# Fitting a nanobody to a PilZ domain-containing protein

How do you cover exposed aromatic rings when charged groups sit right beside them? The rings invite nonpolar packing, while the charges, and the backbone of the neighbouring loops, need polar partners to replace the water they lose. That was the problem posed by this site on a PilZ domain-containing protein from a Nitrospirota bacterium.

Our target: MREELRSTSAEEEALMDLRKIPRIRVHFRSFFSTSHQDGEGAVTDLSTKGCKIVSDRLVQPNTELEVWFFLPDHDRPLKVQLAEVRWTWGRDFGLEFLTMRSEDRDRIGQVLQDQEIGPRV

Our starting nanobody: QVQLQESGGGLVQAGGSLRLSCAASGRTISNYTMGWFRQAPGKEREFVATILSSGGSTYYTDSVKGRFTISRDNAKNTVYLQMNSLKPDDTAVYYCAAGPRSLTRIRNEDWYLYWGQGTQVTVSS

Modelled complex:
Amino acid sequence: MREELRSTSAEEEALMDLRKIPRIRVHFRSFFSTSHQDGEGAVTDLSTKGCKIVSDRLVQPNTELEVWFFLPDHDRPLKVQLAEVRWTWGRDFGLEFLTMRSEDRDRIGQVLQDQEIGPRV
Amino acid sequence: QVQLQESGGGLVQAGGSLRLSCAASGRTISNYTMGWFRQAPGKEREFVATILSSGGSTYYTDSVKGRFTISRDNAKNTVYLQMNSLKPDDTAVYYCAAGPRSLTRIRNEDWYLYWGQGTQVTVSS
């Protein structure tokens, strides 16, 4: 029971850590493609592990998709080869990134660093 | 996903005409910005023409203006490139490409998401 509680608590702590991964506010366009439809939307928050998209196209939780990000200061799109819809709320949905080239993961990291809040003086 | 297949390439004499077709499957093209690019041997792939999804506005690289016409037939899910007054410099592999309807950098190939395999156009003098 003690070890099982610690194991269960560790799993709950890991899930809480995933939910606490820093997200920053962003605003750029995206295109996504599922097995059934394509859509466009605005990316409104971003982390190393996921994002929120606002779109006129409705999606269902657990839908797998490809998504491209069209970053204003970049000369080519950033692609997430595989993402999954984790939640929906009205026209909003949240993605978890599942498969991404290391090059594109590094580009997301750079976006997050560039958007980080400056020194508080 | 949309799949694109070009056809209609071939050998043509300078001054002649050729019509390329790009048949799309998997999705309808009505909501896509559609483009044609070309790559001559030993050169970078370059923009030729684009037709927007809304309004049907068209754009061309300078060297083909007045000679080439891009069009679409949404009922046939097909994009065309009518090429008139062909020159040897038009010799290239021609590629059809699809981008999001809100695409703004229409001349930049990296912003087109889906591509065909290409069709060879050879213009002899």

Every structure and outcome here was computed, and none was measured. Numbering runs sequentially along each chain, without an antibody scheme.

The target's strands presented Phe31, Trp68 and Phe70 alongside Arg29, Asp38 and Glu40, with a loop from Leu71 to Pro77 nearby. The nanobody met them mainly through its CDR1 and CDR3 loops. Each variant was built on the best design so far, and its substitutions, always in the binder, were carried forward only where I say so.

## Arg27Leu + Pro100Ile

In CDR1, Arg27 formed a salt bridge with target Asp38; in CDR3, Pro100 rested against target Phe31, Glu40 and Phe70. The predicted binding call for Arg27Leu + Pro100Ile was a large loss. No reliable pose emerged, and either the missing charge or a freer backbone could have been responsible.

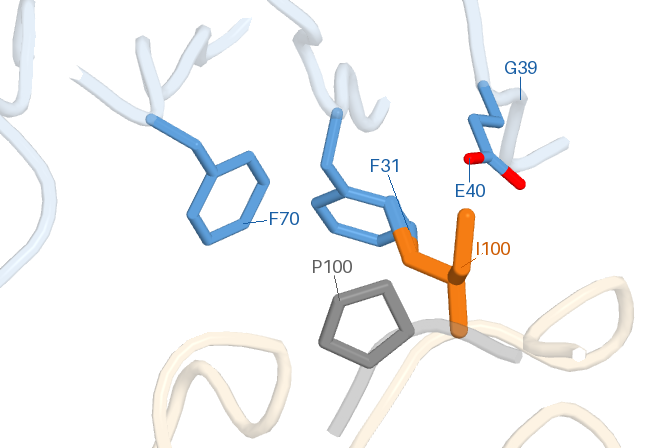
Pro100Ile beside target Phe31, Glu40 and Phe70, with the old side chain gray, the new one orange and target residues blue. In every panel, a dashed line is a polar contact in that particular model; the description keeps to bonds found in a majority of the models.

## Ser102Pro

Ser102, in CDR3, hydrogen-bonded to target Glu40. For predicted binding, Ser102Pro was harmful. The binder could not be placed with confidence. Proline has neither a hydroxyl nor a backbone NH, so it may have disrupted the polar fit around that glutamate.

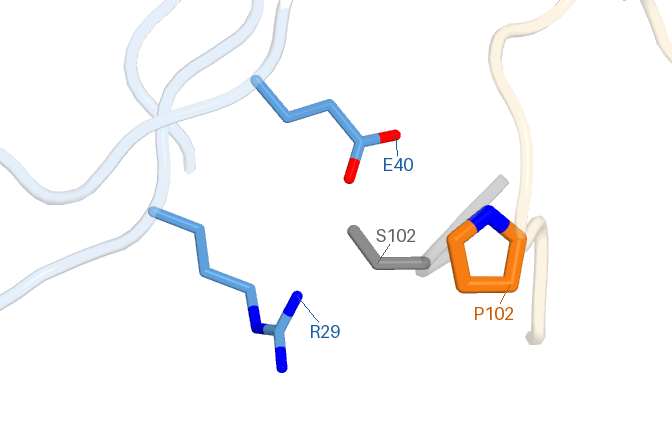
Ser102Pro beside target Arg29 and Glu40.

## Arg27Thr + Trp111Phe

Arg27 paired with target Asp38, while CDR3's Trp111 lay across target Phe70 and Asp75 through Pro77. Carrying Arg27Thr + Trp111Phe, the binder formed a far weaker modelled interaction than the best design so far. Without a dependable pose, we can only suspect the lost charge, the smaller ring or both.

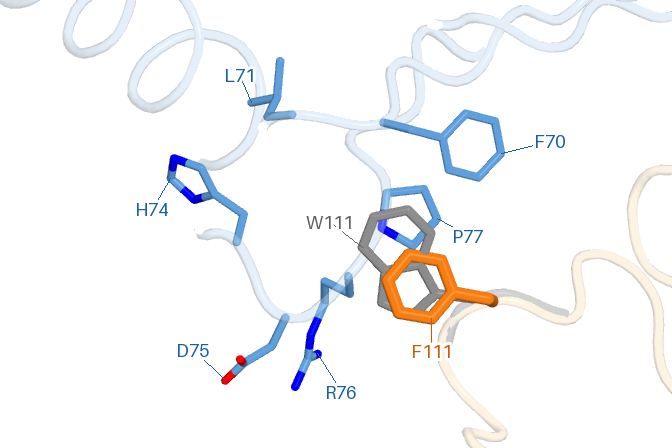
Trp111Phe beside target Phe70, Asp75, Arg76 and Pro77.

## Arg101Tyr + Trp111Glu

CDR3's Arg101 bonded to target Glu40 through its own backbone, and Trp111 covered target Phe70 and the adjoining loop. There was reason to expect that Arg101Tyr + Trp111Glu would weaken binding. The tyrosine kept the backbone bond, while Glu111 traded the tryptophan's contacts for a salt bridge to target Arg29. New polar contacts, here and elsewhere, apparently could not replace that packing.

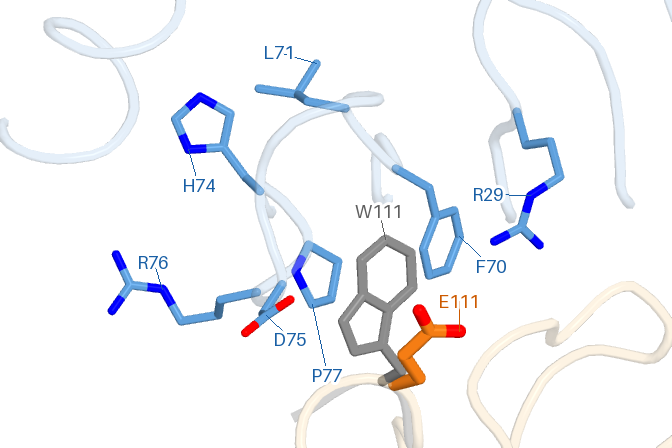
Trp111Glu beside target Arg29, Phe70 and Asp75.

## Thr104Asp + Asp110Phe

In CDR3, Thr104 had no lasting target contact, and Asp110 leaned on target Arg76. If Thr104Asp + Asp110Phe were made, binding would probably be improved, and both were kept. Asp104 formed a salt bridge with target Arg29 and Phe110 lay against target Arg76, although Trp111 lost its hydrogen bond. The new charge pair or the broader ring could each have helped.

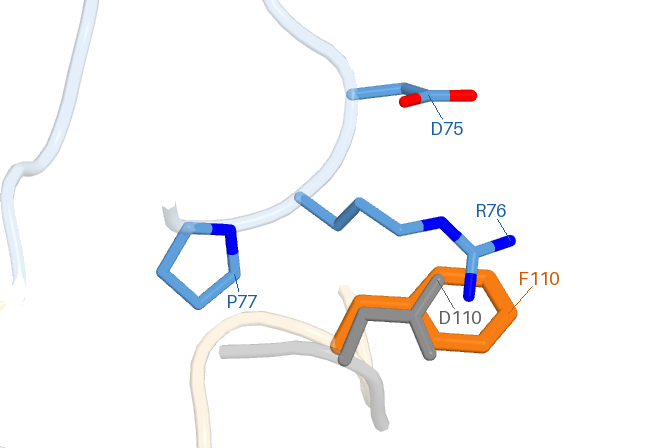
Asp110Phe beside target Asp75, Arg76 and Pro77.

## Leu113Ile

Leu113, in CDR3, touched target Phe31, Trp68 and Phe70. The computed call for Leu113Ile was a gain in binding, so it was carried forward. Isoleucine touched only the first two rings, but its neighbour Tyr114 gained hydrogen bonds to target Ser33 and Asp38. Moving the side chain's branch may have repositioned that tyrosine.

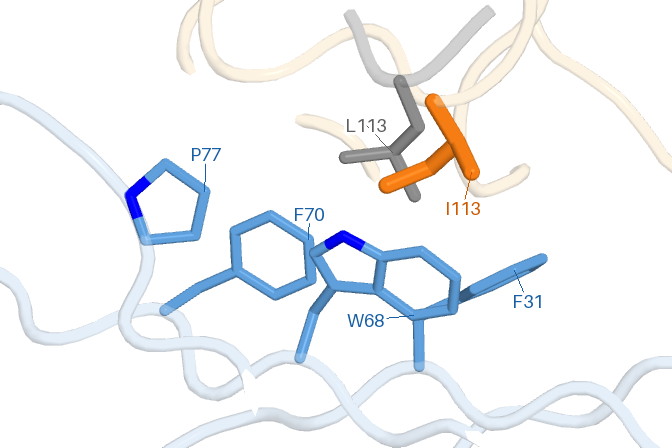
Leu113Ile beside target Phe31, Trp68 and Phe70.

## Arg101Gly + Asn108Leu + Trp111Tyr

Arg101 bonded to target Glu40, CDR3's Asn108 bonded to the backbone of target Asp75, and Trp111 touched target Phe70. For modelled binding, these substitutions were very harmful. Gly101 kept its bond, Leu108 offered only packing, and Tyr111 added loop contacts. Losing the asparagine's bond or the larger ring may have outweighed those additions.

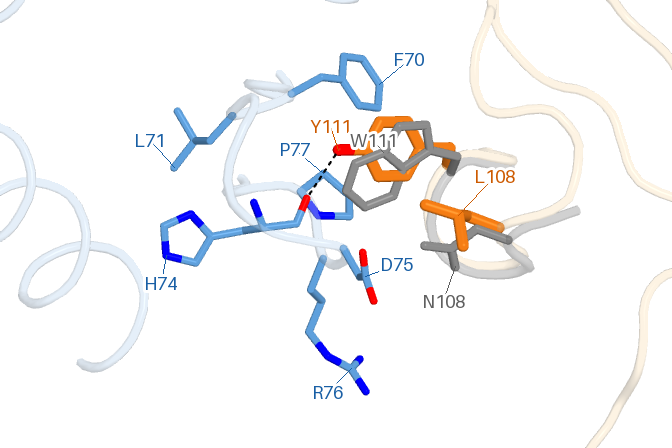
Trp111Tyr and Asn108Leu beside target Phe70, His74 and Asp75.

## Ile113Pro + Tyr114Phe

Ile113 touched target Phe31 and Trp68, while Tyr114 bonded to target Ser33 and Asp38. With Ile113Pro + Tyr114Phe, the predicted interaction was much weaker than that of the best design so far. Both new residues met those rings, but the hydrogen bonds vanished, as did the packing of binder Tyr32. The missing hydroxyl and proline's rigidity were both plausible causes.

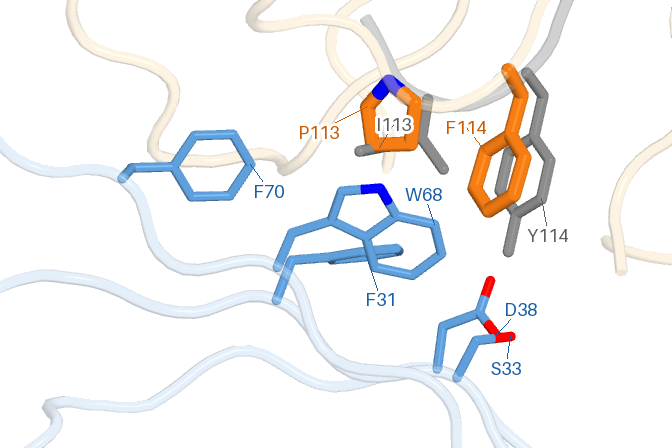
Tyr114Phe and Ile113Pro beside target Phe31, Ser33, Asp38 and Trp68.

## Arg27Tyr + Arg101Ser + Ser102Thr

Arg27 held target Asp38 and the backbone of target Thr34; Arg101 and Ser102 both bonded to target Glu40. There was reason to expect far weaker binding from this trio. Ser101 and Thr102 still engaged the glutamate, and Tyr27 bonded to the target backbone at His36 and Gln37. With hydrogen bonds still plentiful, the lost salt bridge was a natural suspect.

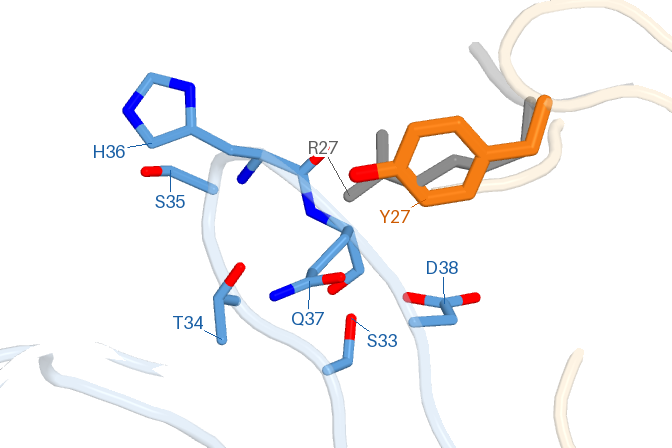
Arg27Tyr beside target Thr34, His36, Gln37 and Asp38.

## Arg101Asn + Tyr114Phe

Arg101's backbone met target Glu40, and Tyr114 bonded to target Ser33 and Asp38. If Arg101Asn + Tyr114Phe were made, binding would probably be severely compromised. Asn101 preserved the backbone bond, while Phe114 only touched target Phe31. That pointed again to the hydroxyl, though the arginine's charge had gone too.

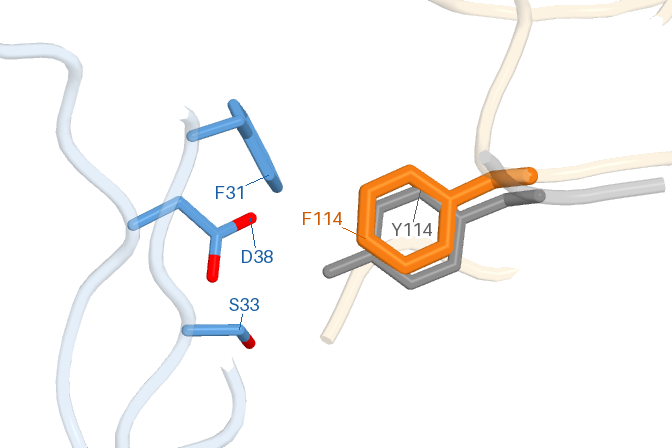
Tyr114Phe beside target Phe31, Ser33 and Asp38.

## Pro100Phe

Pro100 sat against target Phe31, Glu40 and Phe70. The binding prediction for Pro100Phe was a large loss. Phenylalanine touched the same residues, so the contacts did not explain it. Perhaps proline's compact ring set the shape of CDR3.

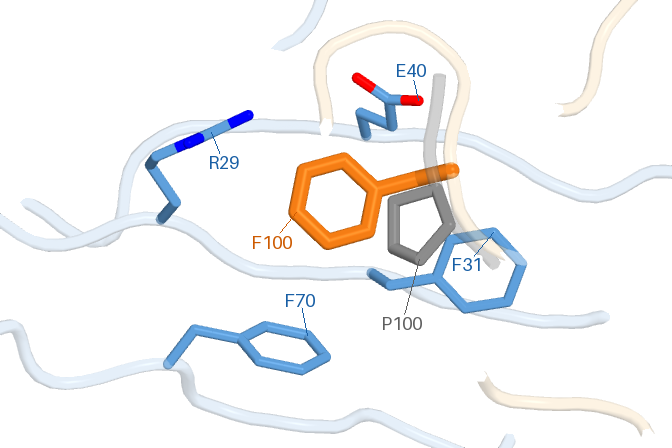
Pro100Phe beside target Phe31, Glu40 and Phe70.

## Thr33Asn + Leu52Ile + Gly99Leu

Thr33 in CDR1, Leu52 in CDR2 and Gly99 in CDR3 had no persistent contact with the target. For computed binding, these substitutions were beneficial, and all were kept. The new residues made no stable contact either, but binder Leu103 now lay against target Arg29 and Phe70, while Pro100 left that ring. The effect was presumably indirect, through loop shape, and no single substitution could be credited.

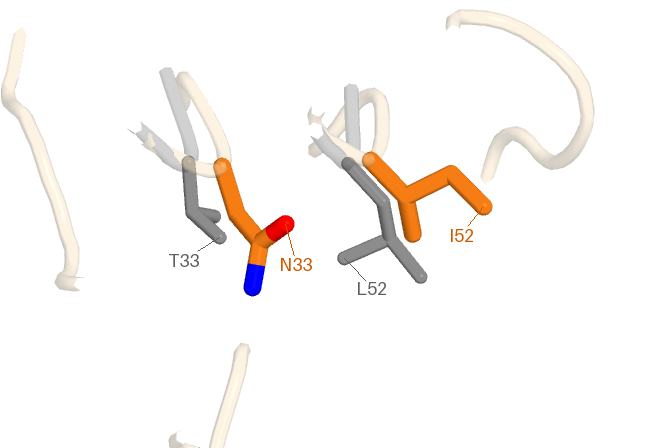
Thr33Asn and Leu52Ile, with no target residue near enough to draw.

## Arg27Asn + Tyr32Asp + Pro100Glu

CDR1's Arg27 and Tyr32 both engaged target Asp38, and Pro100 touched target Phe31 and Glu40. Carrying these substitutions, the binder was predicted to hold far more weakly than the best design so far. No trustworthy pose was found. Placing new acids opposite the target's own probably caused repulsion.

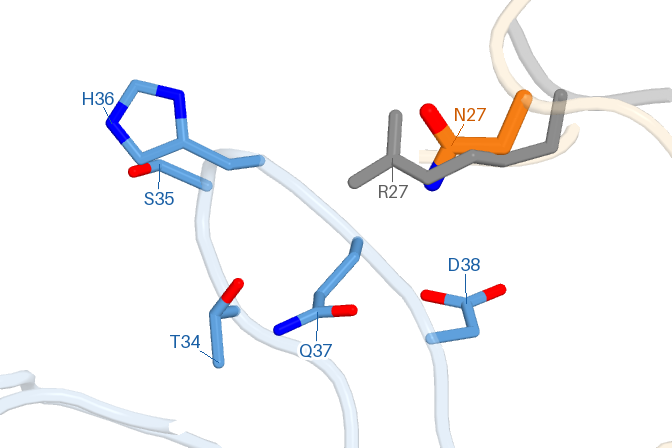
Arg27Asn, laid onto the earlier design's pose, beside target Thr34, Gln37 and Asp38.

## Phe110Asn

Phe110 rested on target Asp75 and Arg76. There was reason to expect that Phe110Asn would make binding weaker. Asparagine still touched the arginine and added a bond to the aspartate's backbone, suggesting that a broad ring was worth more here than a hydrogen bond.

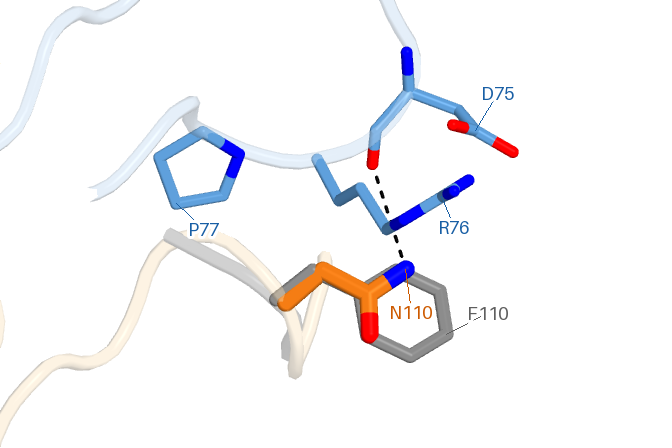
Phe110Asn beside target Asp75, Arg76 and Pro77.

## Arg105Thr + Asn108Thr

CDR3's Arg105 bonded to the target backbone at Pro72 and His74, and Asn108 did so at Asp75. Were Arg105Thr + Asn108Thr made, binding would probably be badly compromised. The pose was uncertain, but the threonines may have been too short to reach that loop.

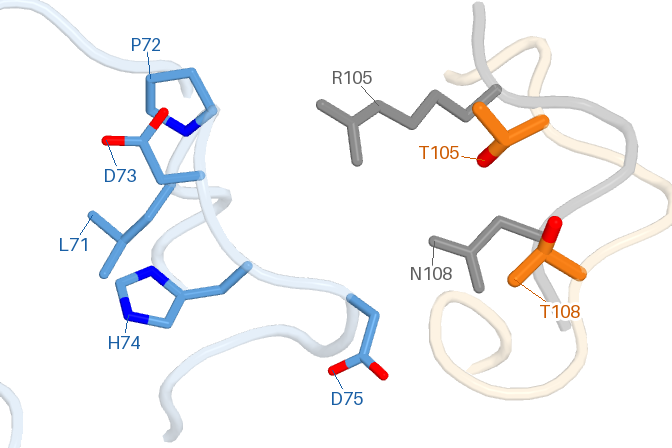
Arg105Thr and Asn108Thr beside target Pro72, His74 and Asp75.

## Arg105Met + Trp111Tyr

Arg105 gripped the same loop, while Trp111 touched target Phe70 and bonded to the backbone of target Asp75. The modelled binding call for this pair was a heavy loss. Met105 made no sustained contact, and Tyr111 packed without that bond. Losing hydrogen bonds to the target's backbone seemed the likeliest cause.

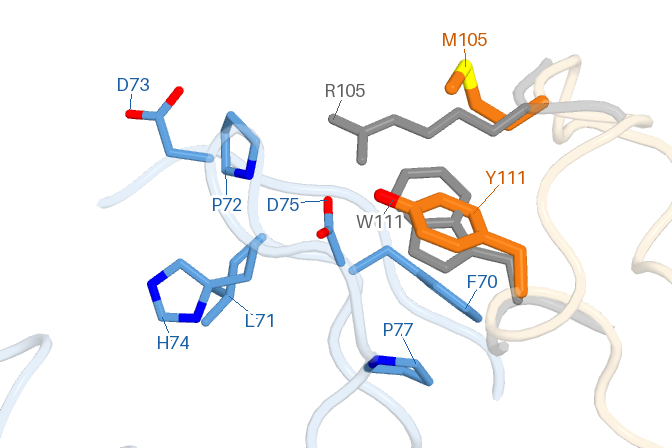
Trp111Tyr and Arg105Met beside target Phe70, Pro72, His74 and Asp75.

## Ser102Asn

Ser102 bonded to target Arg29 and, through both side chain and backbone, to target Glu40. For predicted binding, Ser102Asn was harmful. Asparagine still reached both partners, but binder positions 101 and 102 lost their backbone bonds to the glutamate. The larger side chain may have nudged CDR3 out of alignment.

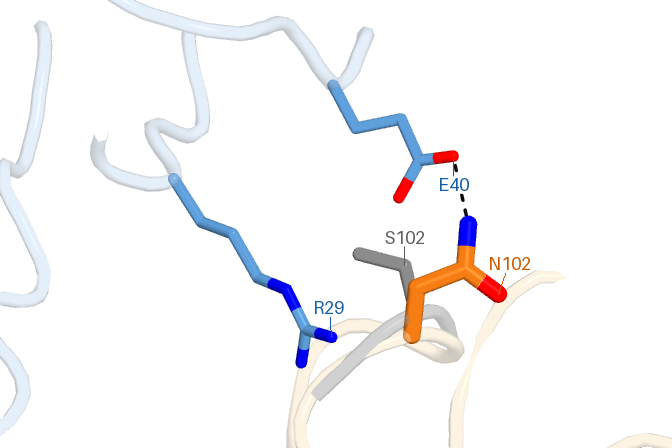
Ser102Asn beside target Arg29 and Glu40.

## Tyr32Ser + Asn108Tyr

Tyr32 touched target Phe31 and bonded to target Asp38; Asn108 bonded to the backbone of target Asp75. With both substitutions, the computed interaction was far weaker than that of the best design so far. Tyr108 kept its bond, but Ser32 lost contact and Arg105 gave up part of its hold. Either the missing ring at 32 or added bulk at 108 could have mattered.

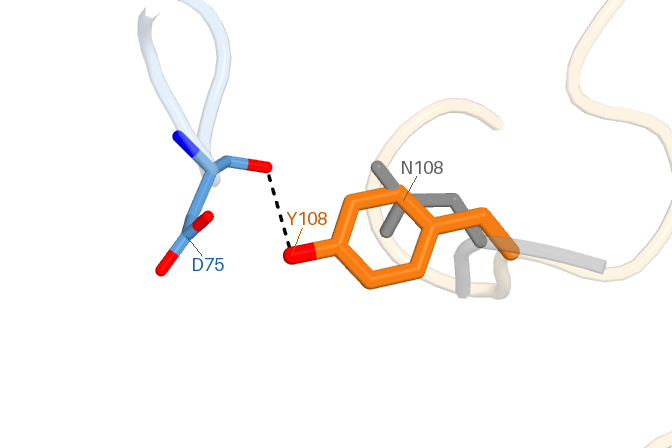
Asn108Tyr beside target Asp75.

## What this target wants from a binder

The best design overall carried Thr33Asn + Leu52Ile + Gly99Leu + Thr104Asp + Asp110Phe + Leu113Ile. Its predicted binding was far better than that of the starting nanobody, with a confidently modelled interface.

Its sequence: QVQLQESGGGLVQAGGSLRLSCAASGRTISNYNMGWFRQAPGKEREFVATIISSGGSTYYTDSVKGRFTISRDNAKNTVYLQMNSLKPDDTAVYYCAALPRSLDRIRNEFWYIYWGQGTQVTVSS

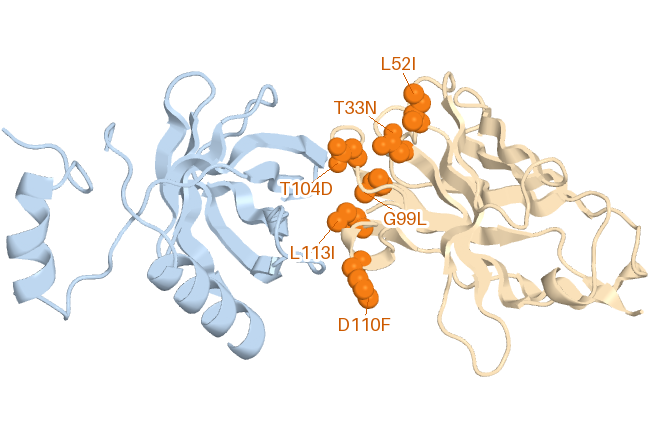
The whole final complex, with the target pale blue, the binder pale orange and side chains that differ from the start as orange spheres.

So what should you take away? Over the target's aromatic patch, the predictions favored compact Pro100 and Ile113, joined by Leu103 and the large ring of Trp111. Around target Asp38, they favored a positive charge at binder position 27 and tyrosines at 32 and 114, which could bond to the acid while covering target Phe31. At target Glu40, they favored a small serine at binder position 102, supported by the backbone of 101.

Along the target's loop, they favored hydrogen-bond donors, Arg105 and Asn108, with the broad face of Phe110 alongside. Asp104's salt bridge did not persist in the final model, so its role remained unclear. Single substitutions supported the preferences at 100, 102, 110 and 113; the rest were inferred from combinations and contacts.

The predictions argued against bulk at 100, proline or asparagine at 102, acids facing the target's acids, and trading aromatic packing for extra polar contacts. They favored keeping rings and hydrogen bonds together, while leaving room to adjust residues just outside the interface.